A glutamate on an exposed strand is the landmark of this site on a DUF951 domain-containing protein from Mollicutes. Its neighbours along the strand are hydrophobic, and lysines and arginines lie nearby. The binder is a nanobody of 121 residues, which meets this surface with its three variable loops, CDR1, CDR2 and CDR3, and a little of its framework.

Target sequence: MHTELQIGDLVVFKKSHPSGTVKWELIRIGALYKFKSTDKFDLFIELRRSVLDKQIKQIIKKEGE

Starting nanobody: EVQLVESGGGVVQPGGSLRLSCAASGFTISNAVLYWYRQAAGIERELIASILYSGDTNYVKSVKGRFTISRDNSENTMYLQMNSLRAEDTGLYYCATLYFDEDEDEMEIHWGQGTLVTVSS

Structure prediction before any mutation:
């Protein structure tokens, strides 16, 4: 059973993005999951859930409280 | 096996237009996130435009309203329409892709070799 993703969670993927981004913030859930780079302005990716299930290395849950 | 080949660069006067092409082989562009980057002499390569899997587009402020990213899935090619060109747009323009290869179960990242755009009077 995989961990449920929520908007605001940070994701690290198995393969590095050419931008050098390590952590991606989930900003939209739907048929496609949209992530924003935590390192670069205006840099986004989208992935299908099937791809996420295979490519996620680490999930850092949004909380702090 | 995966290749991205840019073309369409050249010399143009300020105020002119160019259309760059990025021909892809070895994967289907409709299943990828596609980017245009540019690099001026002595400066880091910068992202200027992206088109996401959904078709959402994003632009940096310096090109928004002047440049348009698009794709043609039937030709497996991405484009960058550049209008109202300025001297500061001079540079080497690269396309890049992020896609998932379902056969290899791998996320893949590839760059083109670049095409030169020179805007001079």
């Amino acid at each position: 059973m995989h961990t449920e993703l929520q908007i605001g969670d940070l994701v690290v993927f198995k393969k590095s993005h050419p931008s050098g981004t390590v952590k991606w913030e989930l900003i939209r859930i739907g048929a496609l999951y949209k992530f924003k780079s935590t390192d670069k302005f205006d840099l986004f990716i989208e992935l299908r859930r099937s791809v996420l299930d295979k490519q996620i290395k680490q999930i850092i849950k949004k909380e702090g409280e | 096996e995966v290749q991205l080949v840019e073309s369409g660069g050249g010399v143009v006067q300020p105020g002119g237009s160019l259309r760059l092409s990025c021909a892809a082989s070895g994967f289907t562009i409709s299943n990828a996130v596609l980017y245009w980057y540019r690099q001026a002499a002595g400066i880091e390569r910068e992202l200027i435009a992206s088109i996401l899997y959904s078709g959402d587009t994003n632009y940096v402020k310096s090109v928004k309203g002047r440049f348009t990213i698009s794709r043609d899935n039937s030709e497996n090619t991405m484009y960058l329409q550049m209008n109202s060109l300025r001297a500061e747009d001079t540079g080497l323009y690269y396309c890049a892709t992020l896609y998932f290869d379902e056969d290899e179960d791998e996320m893949e990242i590839h760059w083109g070799q670049g095409t030169l755009v020179t805007v001079s009077s």

Residues are numbered sequentially along each chain, without an antibody numbering scheme. All structures and binding effects described here are inferred by computation, not measured.

The first round makes L52I/S54T in CDR2 of the starting nanobody. L52 rests against target K34, F44 and E46, while S54 hydrogen bonds to E46, the landmark glutamate, through both backbone and side chain. In terms of predicted binding, the pair is a step backward from the start. No reliable pose emerges. Both new side chains branch next to the backbone and may crowd the loop, but their effects cannot be separated.

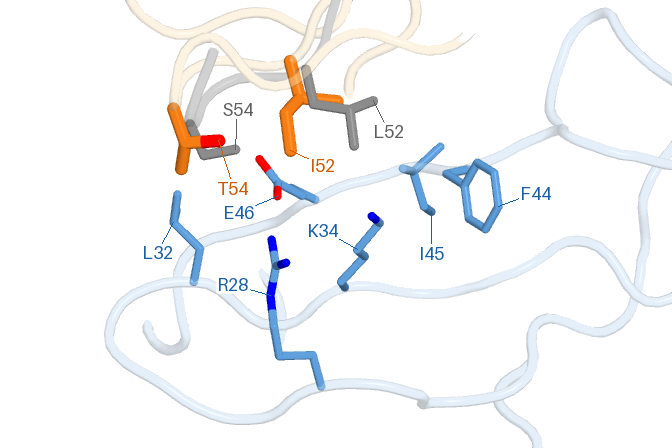
L52I/S54T, laid onto the earlier pose near target K34, F44 and E46, with old side chains gray, new ones orange and target residues blue. Each close-up shows one of several predicted models, with close polar atoms joined by dashes; only those that persist from model to model count as bonds in the text.

Next comes Y59F/L98H. Binder Y59 in CDR2 only grazes target D42, whereas L98 in CDR3 lies against target H17 and I45. After these edits, the predicted affinity is lower, and the binding geometry is uncertain. A polar imidazole may be a poor partner for I45, although the lost tyrosine hydroxyl could also matter.

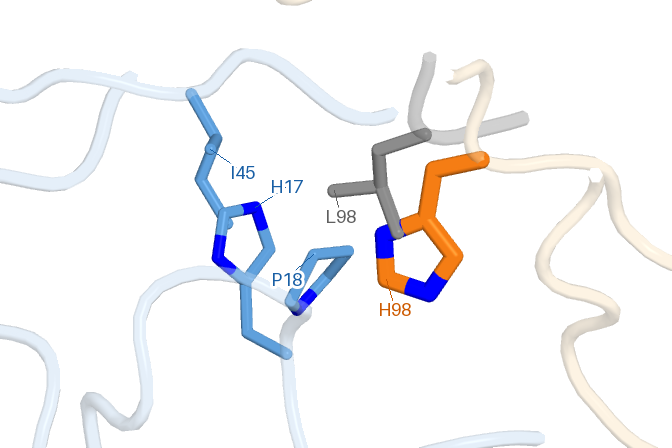
L98H beside target H17, P18 and I45.

D105S removes a charge from CDR3, where the aspartate makes glancing contact with target K54 and Q55. For this variant, computed affinity stays level with the start, which is retained. The charge seems to add little, but the variant cannot be placed on the target with confidence, so this reading is tentative.

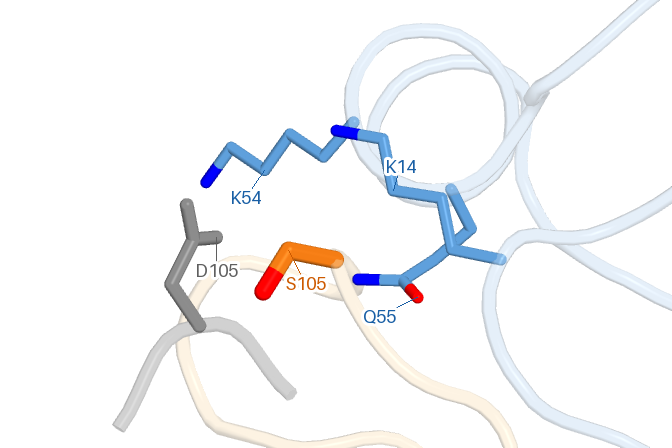
D105S, laid onto the earlier pose near target K14, K54 and Q55.

Y35N/I109T alters two loops. In CDR1, Y35 leans on target L43 and hydrogen bonds to the backbone of F44; in CDR3, I109 meets target P18. The binder bearing both edits is predicted to underperform the start. It has no dependable pose, though smaller, polar side chains plausibly give up nonpolar contact at either place.

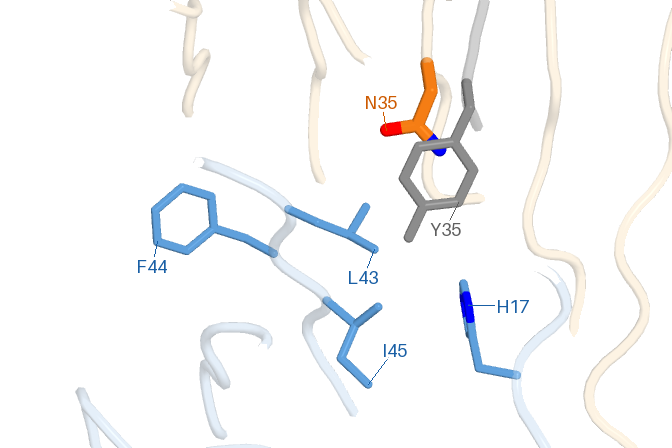
Y35N near target H17, L43, F44 and I45.

Y53I replaces a CDR2 tyrosine that touches target L32 and R48, hydrogen bonds to R48, and bonds through its backbone to E46. In terms of predicted binding, Y53I is a large improvement over the start, and it is carried forward. Isoleucine gives up R48, keeps L32 and the backbone bond, and settles against E46, while binder V33 gains contact with target I45. A compact side chain probably lets the loops sit closer to the strand, which can be worth more than an exposed hydrogen bond.

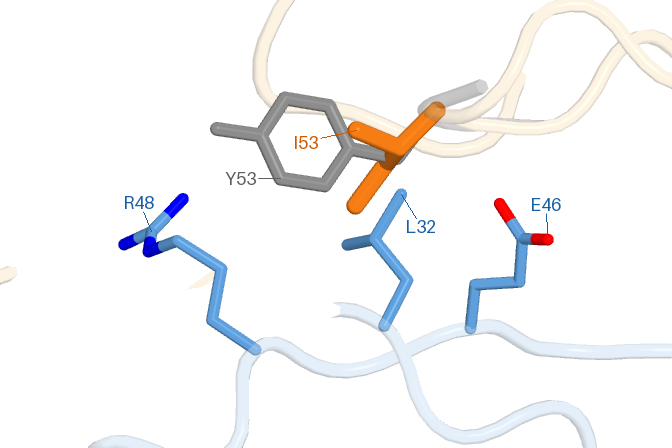
Y53I among target L32, E46 and R48.

On that background comes V33F/E106W. V33 in CDR1 touches target I45, and E106 in CDR3 forms a salt bridge with target K15. After the two edits, the modelled affinity is lower. W106 loses the bridge and merely brushes target Q55. F33 reaches target I45 and E46, and although binder L52 and F100 gain contacts, binder L98 parts from H17 and I45, and I53 from E46. Either crowding by the new phenyl ring or the missing charge pair could be responsible.

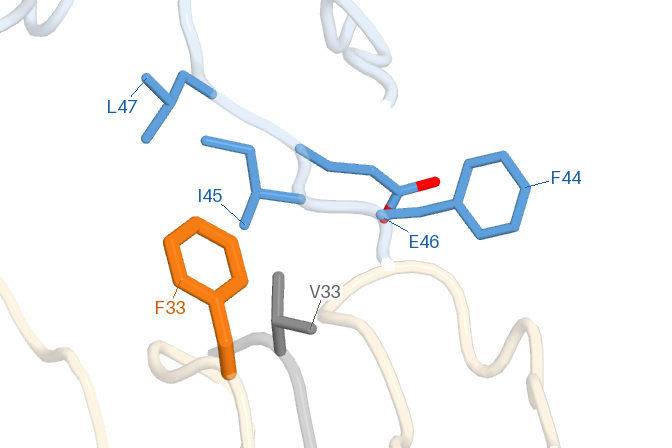
V33F along target F44, I45, E46 and L47.

F100W enlarges a CDR3 ring that sits on the target's helical residues V51 and Q55. For this variant, predicted affinity stays level with the best design so far, and F100 stays. Tryptophan holds both contacts and adds target L47, which suggests that phenylalanine already covers the useful part of this patch.

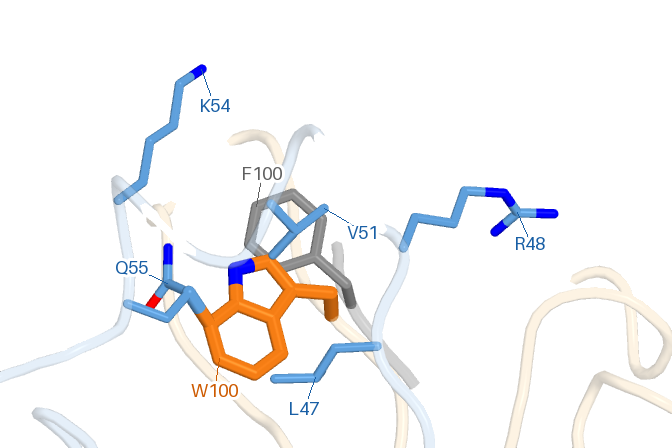
F100W near target L47, V51 and Q55.

D56Y replaces a CDR2 aspartate that forms salt bridges with target R28 and K34 but also lies near the like charge of E46. The binder bearing D56Y is expected to underperform the best design so far. Tyrosine scarcely reaches K34, and a new hydrogen bond from binder N31 to target R48 does not make up the difference. The bridges apparently outweigh any repulsion from E46.

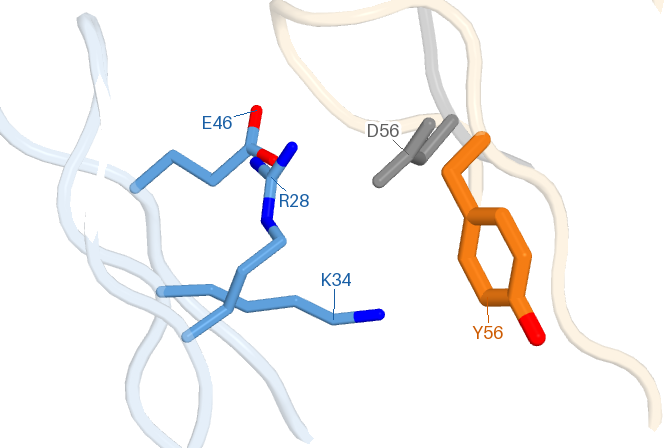
D56Y facing target R28, K34 and E46.

I109F puts a ring in CDR3 where isoleucine touches only target P18. In terms of computed binding, it is an improvement over the best design so far, and it joins Y53I. Phenylalanine spans target H17 and P18, and its flat face probably suits the rings of histidine and proline.

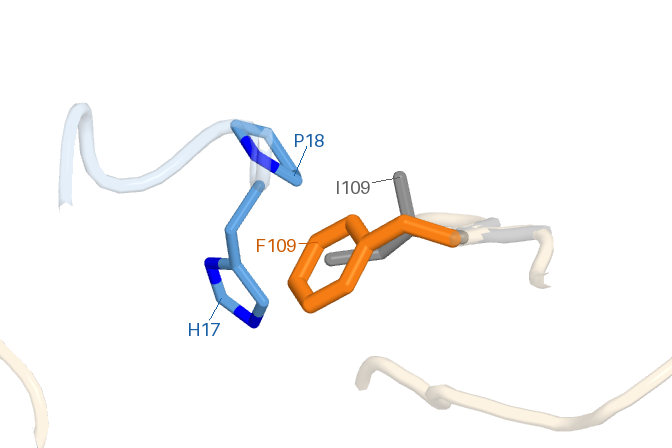
I109F beside target H17 and P18.

D56E lengthens the binder acid that pairs with target R28 and K34. After this edit, the predicted affinity is about the same, so aspartate is kept. Both bridges persist, as does the proximity to target E46. Binder N31 gains a hydrogen bond to target R48 while binder S54 loses one to R28. Charge seems to matter more than reach here.

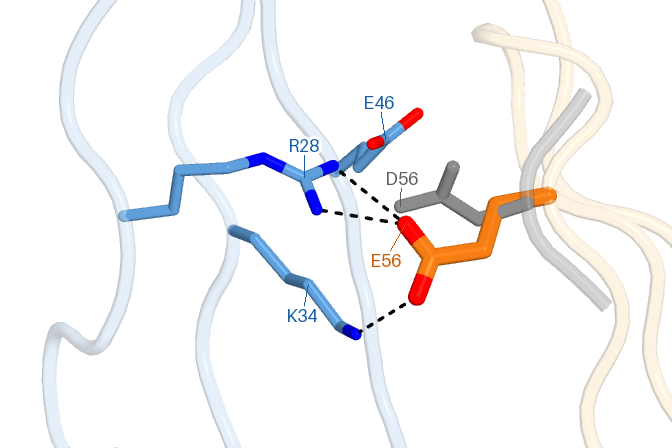
D56E facing target R28, K34 and E46.

E106H/F109I changes the binder's partner for target K15 and removes the ring lying on target H17 and P18. For this variant, modelled affinity falls relative to the best design so far. H106 only skims target K15 and Q55, and I109 touches P18 alone. Binder V33 and M107 also lose packing, though D105 gains a hydrogen bond to Q55. Undoing I109F could explain the decline by itself, so the cost of the lost salt bridge is unclear.

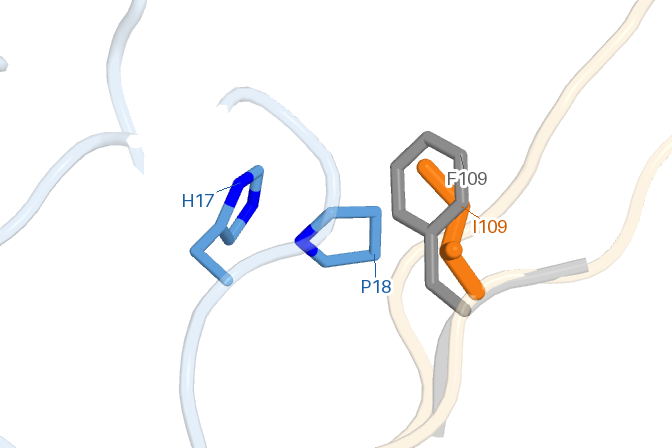
F109I beside target H17 and P18.

V33M/L98Y enlarges two binder residues that meet target I45, with V33 now also touching target E46 and L98 target H17. The binder bearing the pair is predicted to outperform the best design so far, and both edits are carried forward. M33 and Y98 keep the same partners, while binder I53, S54 and F109 lose side contacts with target E46, R28 and H17, respectively. The contacts alone do not explain the gain. Fuller packing around I45 is plausible, but neither edit can be credited separately.

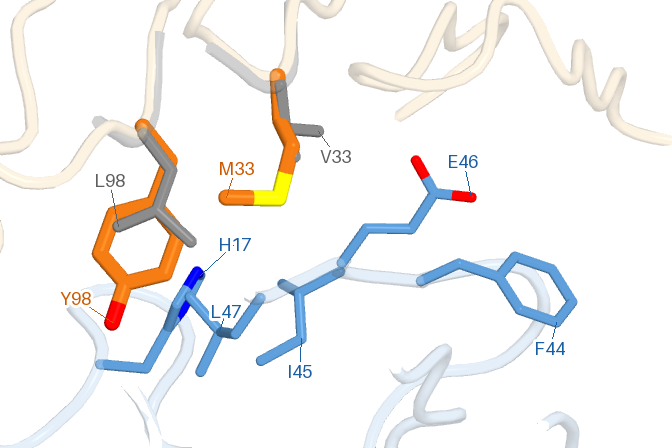
V33M/L98Y around target H17, I45 and E46.

Y98W places a larger ring where the binder's tyrosine meets target H17 and I45. In terms of predicted binding, this is a step backward from the best design so far. Tryptophan touches the same residues, so the cause is not evident; its wider ring may fit the space less comfortably.

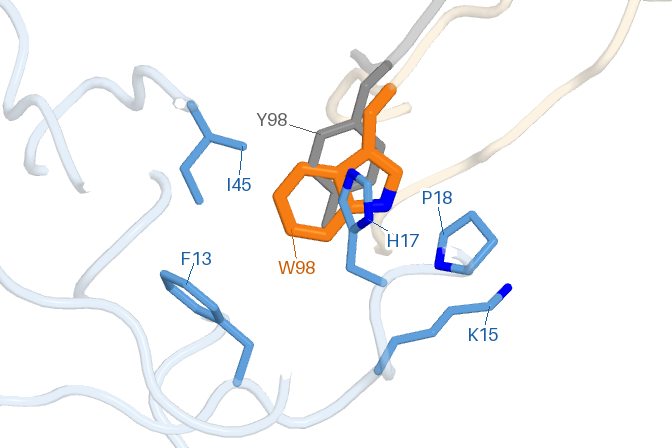
Y98W near target F13, K15, H17, P18 and I45.

N31E adds a charge to CDR1, where asparagine lies at the fringe of target R48. After N31E, the computed affinity is essentially unchanged, and the edit is set aside. Glutamate does form a salt bridge with R48, but an exposed ion pair may only repay the cost of displacing water from its charges.

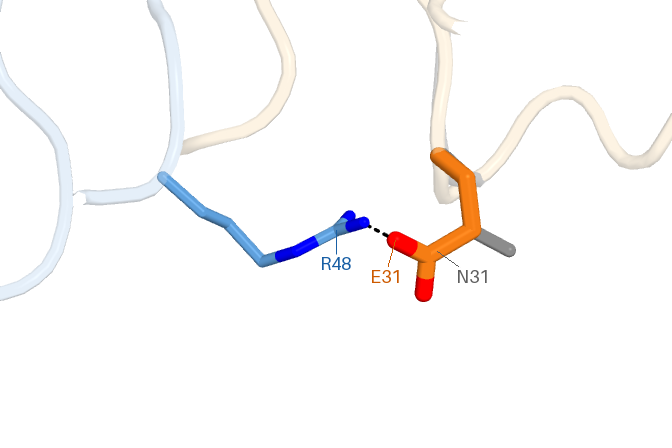
N31E beside target R48.

N31I/E106D makes that same binder position hydrophobic and shortens the glutamate that both rests on target K15 and pairs with its charge. For this variant, expected affinity stays level, and neither edit is kept. I31 finds no lasting partner, while D106 preserves the bridge. Position 31 appears permissive, and either acid seems to serve at 106.

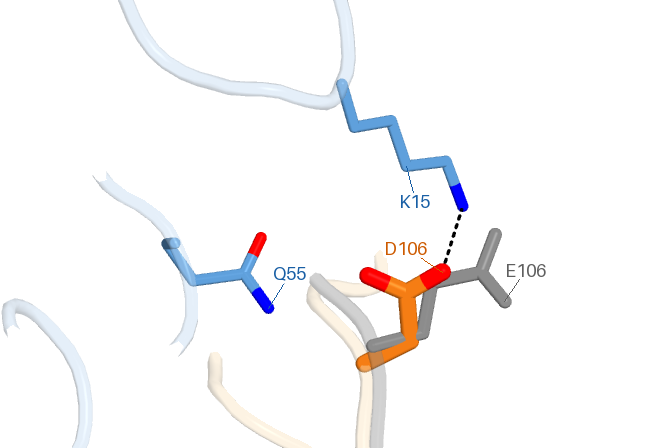
E106D near target K15 and Q55.

The next round makes I53F/Y98Q. Binder I53 touches target L32 and bonds through its backbone to E46, and binder Y98 covers target H17 and I45. The binder bearing these edits is predicted to underperform the best design so far by a wide margin. F53 keeps the contacts of isoleucine. Q98 hydrogen bonds to H17, which binder F109 also regains, but leaves I45. Lost nonpolar packing is a likely cause, and a ring at 53 may bring back the drawback of the original tyrosine.

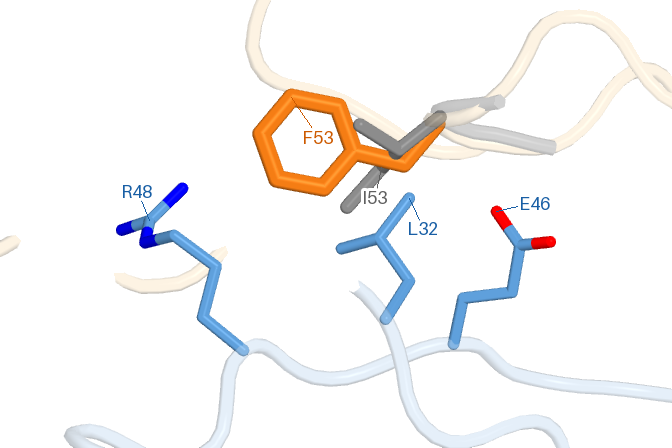
I53F among target L32, E46 and R48.

E102Y replaces a CDR3 glutamate that forms a salt bridge with target R48. In terms of modelled binding, it is neither a gain nor a loss, and E102 remains. Tyrosine lies against target V51 instead, apparently trading a charge pair for a nonpolar contact of similar worth.

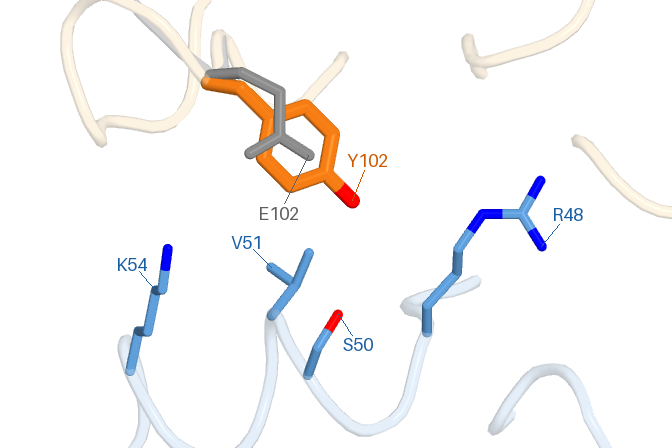
E102Y near target R48, S50, V51 and K54.

D56Y is now made in the current background, where the binder's aspartate still bridges target R28 and K34. After the edit, the predicted affinity is again lower. This time the ring does settle against K34, yet packing seems a poor substitute for a negative charge between two basic residues.

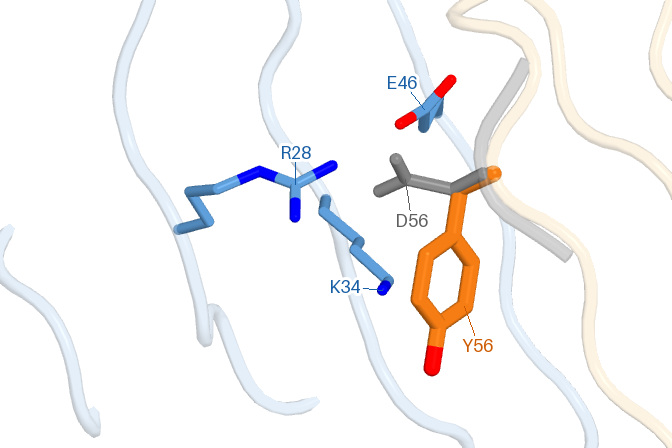
D56Y with target R28, K34 and E46.

L52N/Y98Q introduces two amides. Binder L52 nestles among target K34, F44, I45 and E46, while binder Y98 lies on target H17 and I45. For this variant, predicted affinity falls steeply relative to the best design so far. N52 retains only E46, Q98 offers only a hydrogen bond to H17, and the binder's framework residues L47 and V60 both lose target D42. Both edits withdraw nonpolar surface from I45, a likely reason for the drop, although their shares are unknown.

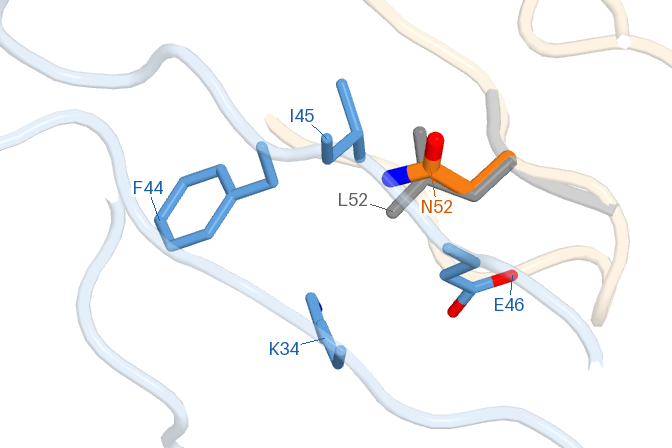
L52N among target K34, F44, I45 and E46.

The best design overall carries V33M/Y53I/L98Y/I109F. It is predicted to bind far better than the start, and its interface is modelled with confidence.

Final nanobody: EVQLVESGGGVVQPGGSLRLSCAASGFTISNAMLYWYRQAAGIERELIASILISGDTNYVKSVKGRFTISRDNSENTMYLQMNSLRAEDTGLYYCATYYFDEDEDEMEFHWGQGTLVTVSS

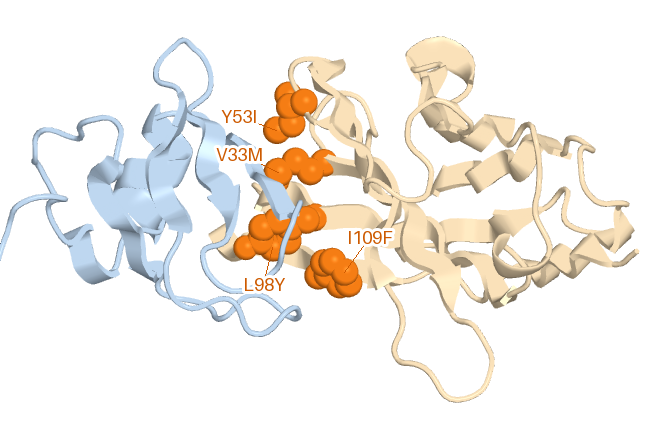
The final complex, with the target pale blue, the binder pale orange and the side chains that differ from the start shown as orange spheres.

The predictions favor a binder that covers the target strand from L43 to L47 with well-fitted nonpolar side chains while hydrogen bonding to E46 through binder residues 53 and 54. The clearest single preferences are for compact isoleucine over tyrosine at 53, beside target L32, and for phenylalanine over isoleucine at 109, on target P18. Methionine at 33 and tyrosine at 98 are favored as a pair around target I45. Binder Y35, L52 and S54 also sit in this core and are best retained, though each is changed only alongside another edit.

Around the core, the predictions favor an acid of either length at binder position 56, facing target R28 and K34, and accept phenylalanine or tryptophan at 100 against the helix. Binder positions 31, 102 and, less certainly, 105 tolerate the changes tried, and 106 accepts either acid. They disfavor tyrosine at 56, tryptophan at 98, and combinations that put smaller polar side chains in the hydrophobic core. An added contact or salt bridge at the rim does not by itself bring a predicted gain.